Interviewer: The target is a DUF305 domain-containing protein from Hyphomicrobiales, possibly just one domain of it, with this sequence: MTMDHGAMAPAATARTPADKAFAASNEEMMKGMEVKPSGDPDRDFVAMMLPHHRGAVEMAKVELQYGKDPELRKLAADIVKAQAVEIAQMQAWQGKRGK

The starting design is an antibody Fv, numbered sequentially along each chain: VH: QVQLQQSGAELARPGASVKLSCKASGYIFLAYAINWVKQRTGQGLEWIGEIIPVLDITYYNEKFKGKATLTADKSSSTAYMQLSSLTSEDSAVYFCTRMPLSKRQKRDGSQYWGQGTLVTVSA VL: QAVVTQESALTTSPGETVTLTCRSSTGAITTSNDVNWVQEKPDHLFTGLIGGTSNRAPGVPARFSGSLIGDKAALTITGAQTEDEAIYFCALQEVTIWVFGGGTKLTVL

This is the structural model for those sequences.
Amino acid sequence: MTMDHGAMAPAATARTPADKAFAASNEEMMKGMEVKPSGDPDRDFVAMMLPHHRGAVEMAKVELQYGKDPELRKLAADIVKAQAVEIAQMQAWQGKRGK
Amino acid sequence: QVQLQQSGAELARPGASVKLSCKASGYIFLAYAINWVKQRTGQGLEWIGEIIPVLDITYYNEKFKGKATLTADKSSSTAYMQLSSLTSEDSAVYFCTRMPLSKRQKRDGSQYWGQGTLVTVSA
Amino acid sequence: QAVVTQESALTTSPGETVTLTCRSSTGAITTSNDVNWVQEKPDHLFTGLIGGTSNRAPGVPARFSGSLIGDKAALTITGAQTEDEAIYFCALQEVTIWVFGGGTKLTVL
């Protein structure tokens, strides 16, 4: 395994369902954050922050599904809700512009 | 003024399904969660589940998995609960209540409740 | 799976201070938990009084307060009034789920 290939896991650690879920959430987040500059920093901020926040939600869901530590599971539940509020705020902002 | 208006009473036969509604007004629907609660006559409250409409994420009491399905329509600010495979044990009054998402909202708790929907399942 | 226990009934008098408690079968209720207190008056009139364990909801009279006492959550009514006669439920959050207590019937005589 080389450092230039990113998150490739060694075969000896086995690819668990949690490993696959974390990798998938990270991939979707990074892909969604590839935003071309529009010339409007407010629009670009929202376009990048929405997939970032959804990625955080997906990572938190993986912890809620596979995690065992009560403190981290509680943190993950709180993250889902905190991100939901900010996502709602950004989507409301977009809706005002869509007219 | 926050209001949760629930749909009218349901009379159903065993094995049927019913879908209850909870229309929210007076606040930003997507900024909060909705919980559903069951109360049988002479009994306390049972938490059924929660929906976070902006994310379409649901959490269920294990007892109600397979029984209840929570959905929401963002455009109409309405939450729904479908109860399937009805039995006499499902006869109860069902409530929706608004629940906080953010820490700033936590003081609100479950302050606002719908008026309840009576479901009667008769043989 | 937690069982949340409350006093089944309490009696107080106008002007007296009464404390209702909420206990979890799985251990102490701490600042890591959230506890809601809900009042039920006749004909299914539910109103949330306390959120986040200790925060009074807007418009709720100042005589209602929420706290942690030892291993339990508590709802204290300081100077009870006759209109406080009701059933009081606590709800305890455990990660993503909520568990209601059995409810306390408060009588004010």

How does it sit?

Designer: It lies against a helical surface. All the structures and binding effects here come from computation, not measurement. In CDR-H2, heavy Val54 contacts target Ala84, Ile87 and Ala88, heavy Leu55 meets target Val57 and Ala84, and heavy Ile57 rests against target Lys61. Target Lys81 forms a salt bridge with heavy Glu50 and is flanked by heavy Ile52 and Leu101. Heavy Leu101 and Ser102, in CDR-H3, cover target Val85.

Target Lys74 has a salt bridge to light Asp34 and a hydrogen bond to light Gln93, with the like charge of heavy Lys106 nearby. Light Val95 and Thr96 touch target Arg73 and Leu64, respectively.

Interviewer: What does heavy Ile57→Gln do in CDR-H2?

Designer: It leaves predicted binding about the same. Glutamine keeps isoleucine's contact with target Lys61 and adds a hydrogen bond to it. An exposed hydrogen bond may gain little over bonding with water. The starting design remains the running best.

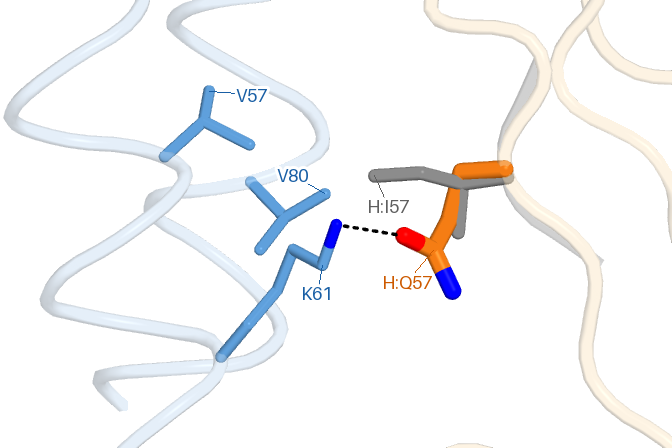
Heavy Ile57→Gln near target Val57, Lys61 and Val80, with the old side chain gray, the new one orange and target residues blue. Each close-up shows one of several predicted models, with close polar atoms joined by dashes; a bond that most other predictions lack is treated as absent in the text.

Interviewer: And heavy Val54→Ile/Leu55→Tyr, in the same loop?

Designer: That mutant is predicted to diminish binding sharply and is dropped. It has no reliably modelled placement, so the new contacts are unknown. The original pair lies close against the surface around target Ala84, where extra bulk may not fit, but this mutant alone cannot separate the two substitutions.

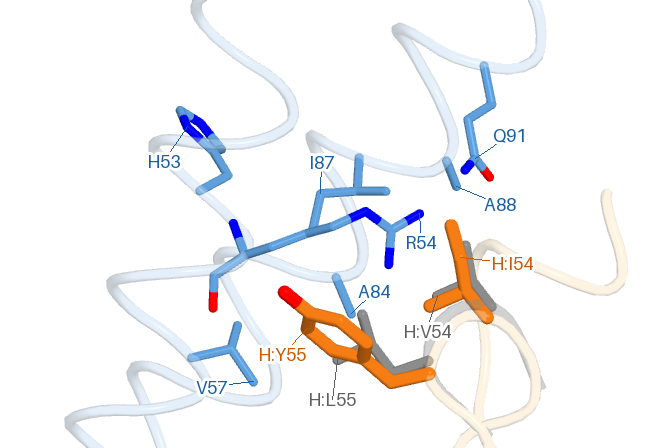
Heavy Val54→Ile/Leu55→Tyr with target residues including Val57, Ala84, Ile87 and Ala88.

Interviewer: What about heavy Val54→Ile alone?

Designer: Predicted affinity is essentially unchanged, and the running best stays. Isoleucine meets the same target residues as valine: Ala84, Ile87 and Ala88. An extra methylene seems tolerable, which points to heavy Tyr55, alone or in combination, as the trouble in the previous mutant.

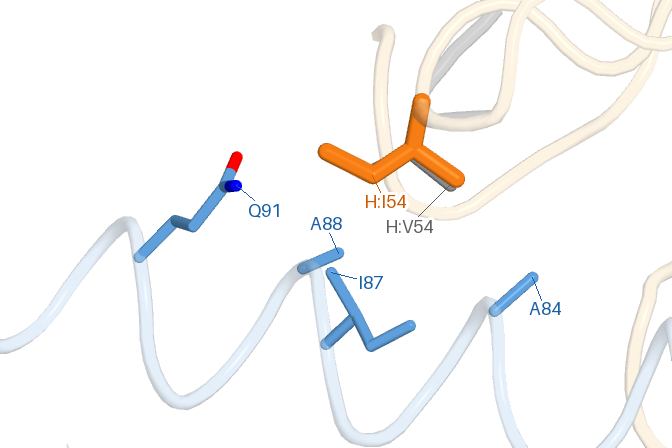
Heavy Val54→Ile beside target Ala84, Ile87, Ala88 and Gln91.

Interviewer: How does heavy Ile52→Lys/Leu101→Asp fare, across CDR-H2 and CDR-H3?

Designer: It is far inferior by the score and is set aside. The original residues give target Lys81 nonpolar neighbors, and the leucine also covers target Val85. No dependable arrangement emerges for the mutant. Plausibly the new lysine repels target Lys81, and aspartate is costly to bury against a valine, though either substitution could dominate.

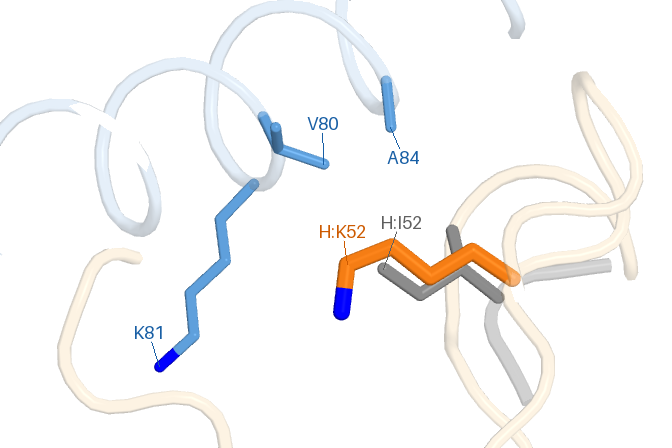
Heavy Ile52→Lys near target Val80, Lys81 and Ala84.

Interviewer: What happens with heavy Leu55→Met?

Designer: It is expected to reduce affinity, so leucine stays. Methionine keeps target Val57 but trades Ala84 for Arg54 and Ile87. Elsewhere, light Asp34 loses its salt bridge to target Lys74. Compact, branched leucine may fill this spot better than a longer side chain, which would also fit the result for the tyrosine mutant.

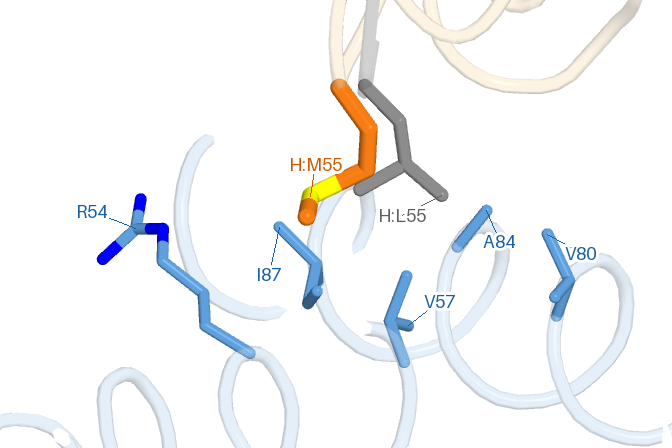
Heavy Leu55→Met among target Arg54, Val57, Val80, Ala84 and Ile87.

Interviewer: And heavy Leu30→Ile, in CDR-H1?

Designer: Predicted binding holds about level, and the substitution is not kept. Leucine only grazes target Ala88 and Gln91, while isoleucine sits more firmly against Ala88. The light Asp34 salt bridge disappears here too, so losing it need not lower predicted affinity.

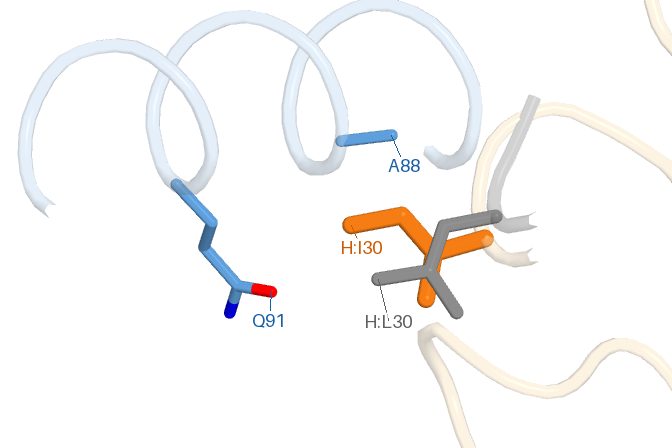
Heavy Leu30→Ile beside target Ala88 and Gln91.

Interviewer: What comes of heavy Ala31→Tyr/Val54→Tyr, in CDR-H1 and CDR-H2?

Designer: This is a much poorer predicted binder, and it is discarded. Heavy Ala31 just brushes target Val85 and Ala88, whereas tyrosine contacts both, plus Gln89. Heavy Tyr54 keeps target Ile87 and Ala88, loses Ala84, and hydrogen bonds to target Arg54 and Gln91. Those added contacts do not explain the decline. Two bulky rings may disturb the close fit, but neither can be singled out.

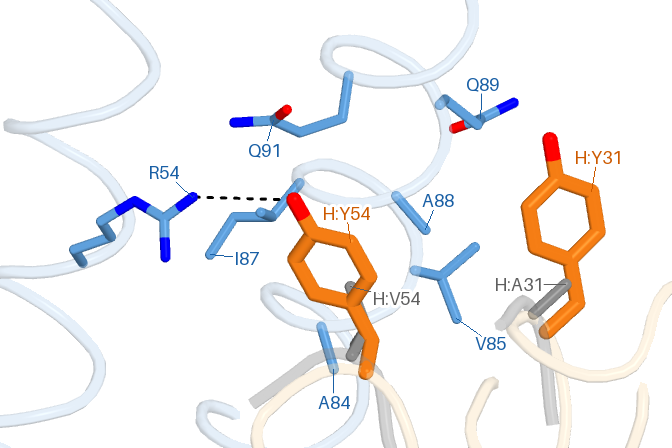
Heavy Ala31→Tyr/Val54→Tyr with target residues including Arg54, Val85, Ala88, Gln89 and Gln91.

Interviewer: How about heavy Ile28→Phe, in CDR-H1?

Designer: It is predicted to boost binding and becomes the running best. Isoleucine makes no lasting contact with the target, while phenylalanine reaches target Ala88 and Ala92. Alanines leave a low, nonpolar patch on a helix, and the ring probably covers it without crowding the existing interface.

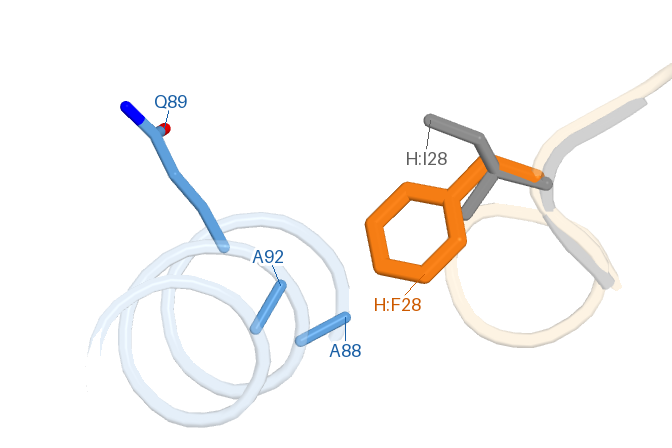
Heavy Ile28→Phe near target Ala88, Gln89 and Ala92.

Interviewer: On that background, what does heavy Ile57→Val/Tyr59→Val do in CDR-H2?

Designer: It is predicted to destabilize the complex, so it is not carried forward. In the running best, heavy Ile57 skims target Val57, Lys61 and Val80, and heavy Tyr59 skims target Leu64 and Val80. The valines retain only a faint contact between heavy position 57 and target Lys61. Light Gln93 also loses its hydrogen bond to target Lys74. Glancing contacts may add up, or these side chains may support the loop.

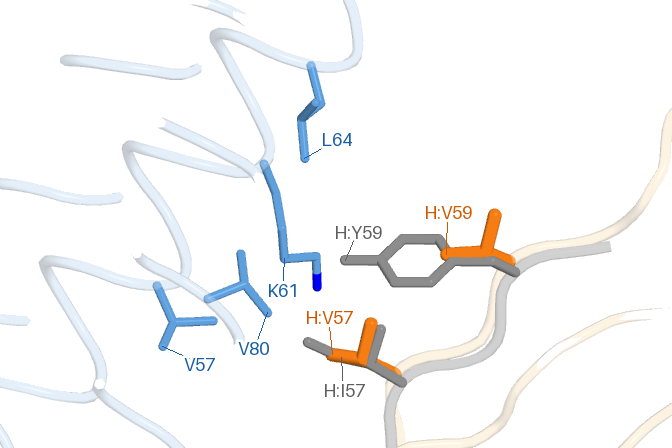
Heavy Ile57→Val/Tyr59→Val near target Val57, Lys61, Leu64 and Val80.

Interviewer: And heavy Thr58→Val, between those positions?

Designer: The score hardly moves, and threonine stays. Neither residue has a persistent contact with the target, so swapping a hydroxyl for a methyl probably goes unnoticed at the interface.

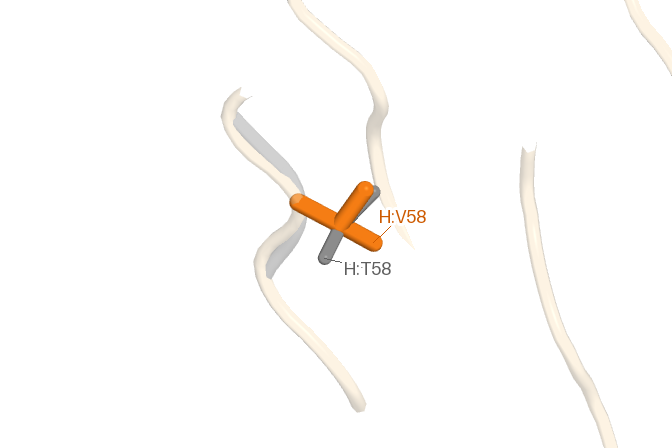
Heavy Thr58→Val, with no target residue close enough to draw.

Interviewer: What is the effect of light Thr96→Phe, in CDR-L3?

Designer: A large reduction in affinity is expected, and the running best stands. Phenylalanine contacts target Leu64 just as threonine does, but target Lys74 loses both its salt bridge to light Asp34 and its hydrogen bond to light Gln93. A ring against a leucine sounds suitable, yet its bulk may shift the light chain away from its polar partner.

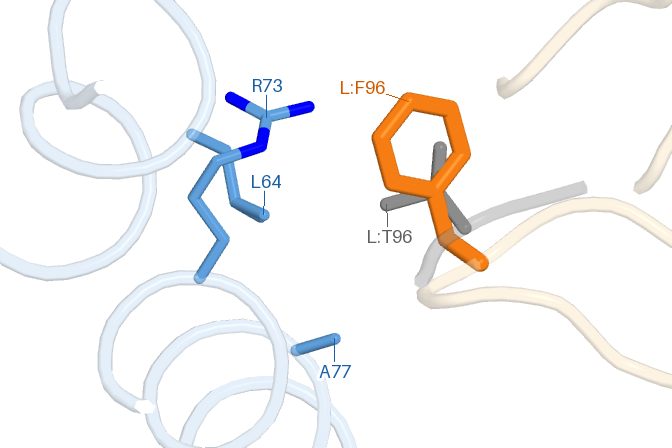
Light Thr96→Phe near target Leu64, Arg73 and Ala77.

Interviewer: Where does heavy Glu50→Gln/Ile57→Ala land?

Designer: It is inferior by the score and is left behind. Neutral glutamine gives up the salt bridge to target Lys81, and alanine retains only a slight touch on target Lys61. Heavy Ile52 also loses contact with target Lys81, and both light-chain bonds to target Lys74 vanish. Removing the charge is a plausible cause, but the shortened side chain at heavy 57 may contribute.

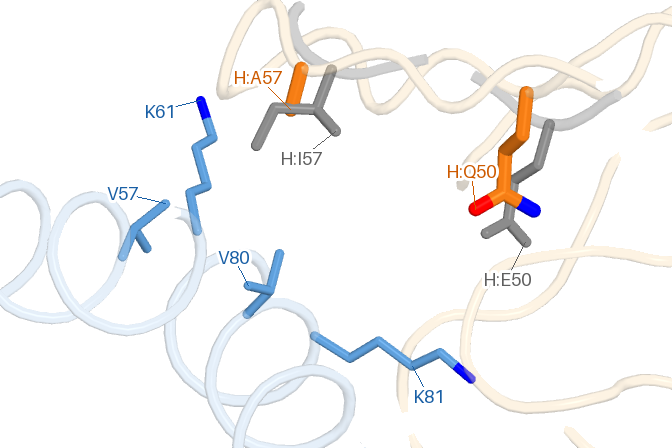
Heavy Glu50→Gln/Ile57→Ala with target Val57, Lys61, Val80 and Lys81.

Interviewer: What about heavy Ser102→Thr/light Gln93→Glu, in the two CDR3 loops?

Designer: The pair is expected to enhance affinity, and it joins heavy Phe28 in the running best. Threonine keeps serine's contact with target Val85 and brings an extra methyl. Glutamate replaces a hydrogen bond to target Lys74 with salt bridges to both Lys74 and Lys81, although the light Asp34 bridge is lost. An acid between two lysines makes chemical sense, but the gain belongs to the pair, since neither substitution appears alone.

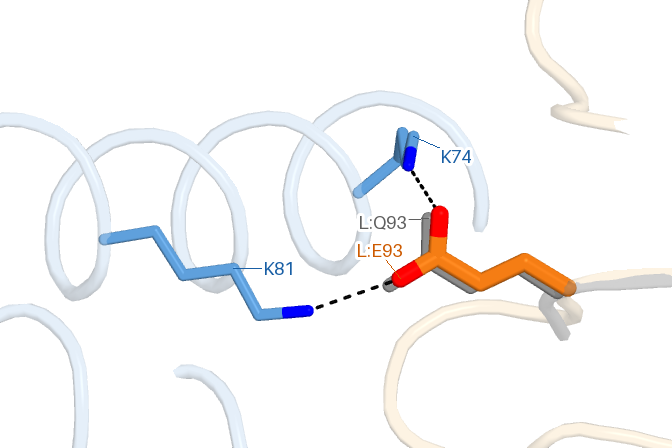
Light Gln93→Glu with target Lys74 and Lys81.

Interviewer: From there, how does heavy Ile52→Thr/Thr102→Ser do?

Designer: It is predicted to destabilize the complex severely, so both positions stay as they are. Heavy Thr52 loses isoleucine's contact with target Lys81 and merely brushes Ala84, while serine has only a tenuous contact with target Val85. The heavy Glu50 salt bridge to target Lys81 goes too. Isoleucine may hold the lysine's hydrocarbon stem in place for that bridge. Serine's presence in the earlier running bests makes position 52 the likelier cause, though this mutant does not isolate it.

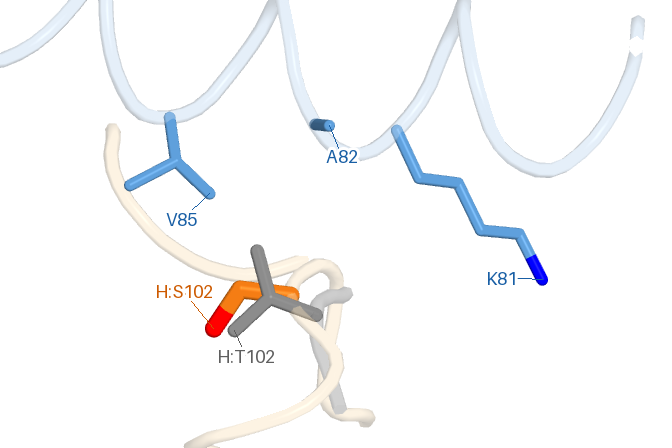
Heavy Thr102→Ser near target Lys81, Ala82 and Val85.

Interviewer: And light Thr31→Asp/Ile97→Thr, in CDR-L1 and CDR-L3?

Designer: Predicted binding is much the same, and neither is adopted. These positions make no sustained target contact before or after. An added acid presumably offers little without a positive partner in reach.

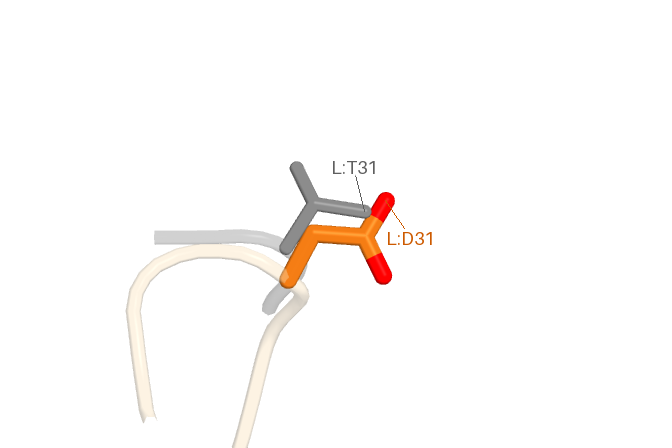
Light Thr31→Asp, with no target residue near enough to show.

Interviewer: What does heavy Val54→Tyr/light Thr96→Asp give?

Designer: A far poorer predicted binder, which is not kept. In the running best, the valine rests against target Ala84 and Ala88, and the threonine against target Leu64. The mutant's position on the target is too uncertain to assign contacts. Tyrosine may crowd the helix, as suspected in the other heavy Tyr54 mutant, and aspartate would put a charge beside a leucine. Their shares cannot be separated.

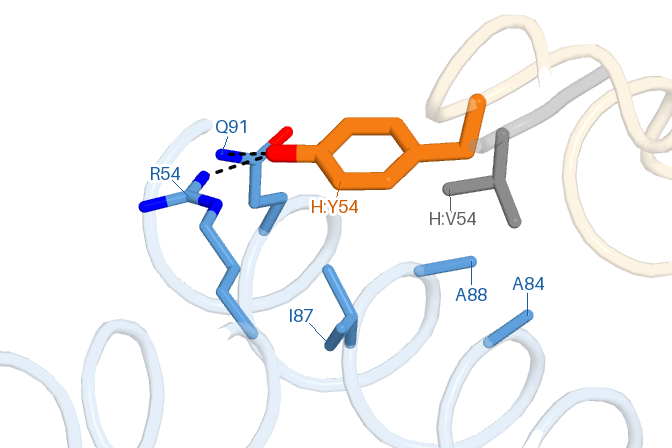
Heavy Val54→Tyr with target Arg54, Ala84, Ile87, Ala88 and Gln91.

Interviewer: How does heavy Gln111→Thr fare, in CDR-H3?

Designer: No appreciable change in affinity is expected, and glutamine stays. Neither side chain engages the target consistently, which probably explains the indifference.

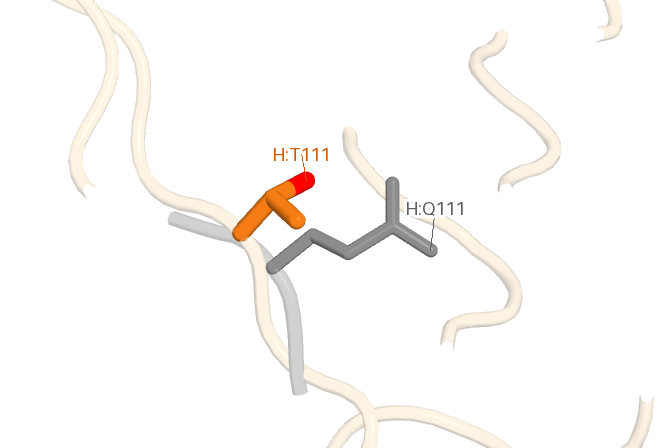
Heavy Gln111→Thr, with no target residue within drawing range.

Interviewer: Which design comes out best overall?

Designer: The one carrying heavy Ile28→Phe/heavy Ser102→Thr/light Gln93→Glu. It is a better predicted binder than the start, and its interface is modelled with confidence. Its sequence is: VH: QVQLQQSGAELARPGASVKLSCKASGYFFLAYAINWVKQRTGQGLEWIGEIIPVLDITYYNEKFKGKATLTADKSSSTAYMQLSSLTSEDSAVYFCTRMPLTKRQKRDGSQYWGQGTLVTVSA VL: QAVVTQESALTTSPGETVTLTCRSSTGAITTSNDVNWVQEKPDHLFTGLIGGTSNRAPGVPARFSGSLIGDKAALTITGAQTEDEAIYFCALEEVTIWVFGGGTKLTVL

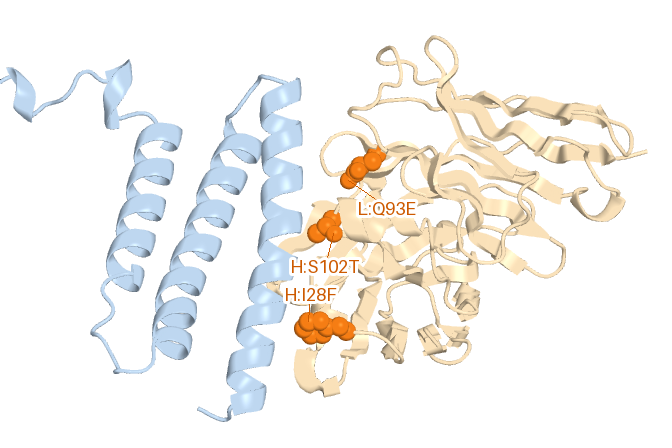
The whole final complex, with the target pale blue, the binder pale orange and side chains that differ from the start as orange spheres.

Interviewer: So what does this target want from a binder?

Designer: The predictions favor acids that reach its lysines, with closely fitted nonpolar side chains along its helices. Heavy Glu50 pairs with target Lys81, and light Glu93 with both Lys74 and Lys81, while heavy Ile52 and Leu101 give Lys81 hydrophobic neighbors. Heavy Leu101 and Thr102 cover target Val85. Around target Ala84, the preference is for valine or isoleucine at heavy 54 and leucine at heavy 55. An aromatic ring suits heavy 28, where it reaches target Ala88 and Ala92, while small light Val95 and Thr96 meet target Arg73 and Leu64.

The predictions disfavor methionine at heavy 55 and phenylalanine at light 96. With less certainty, because the substitutions come in pairs, they also argue against tyrosine at heavy 54 or 55, polar or charged replacements at heavy 52 and 101, aspartate at light 96, neutralizing heavy Glu50, and trimming heavy 57 and 59. Substitutions that stay out of the target's reach make little predicted difference.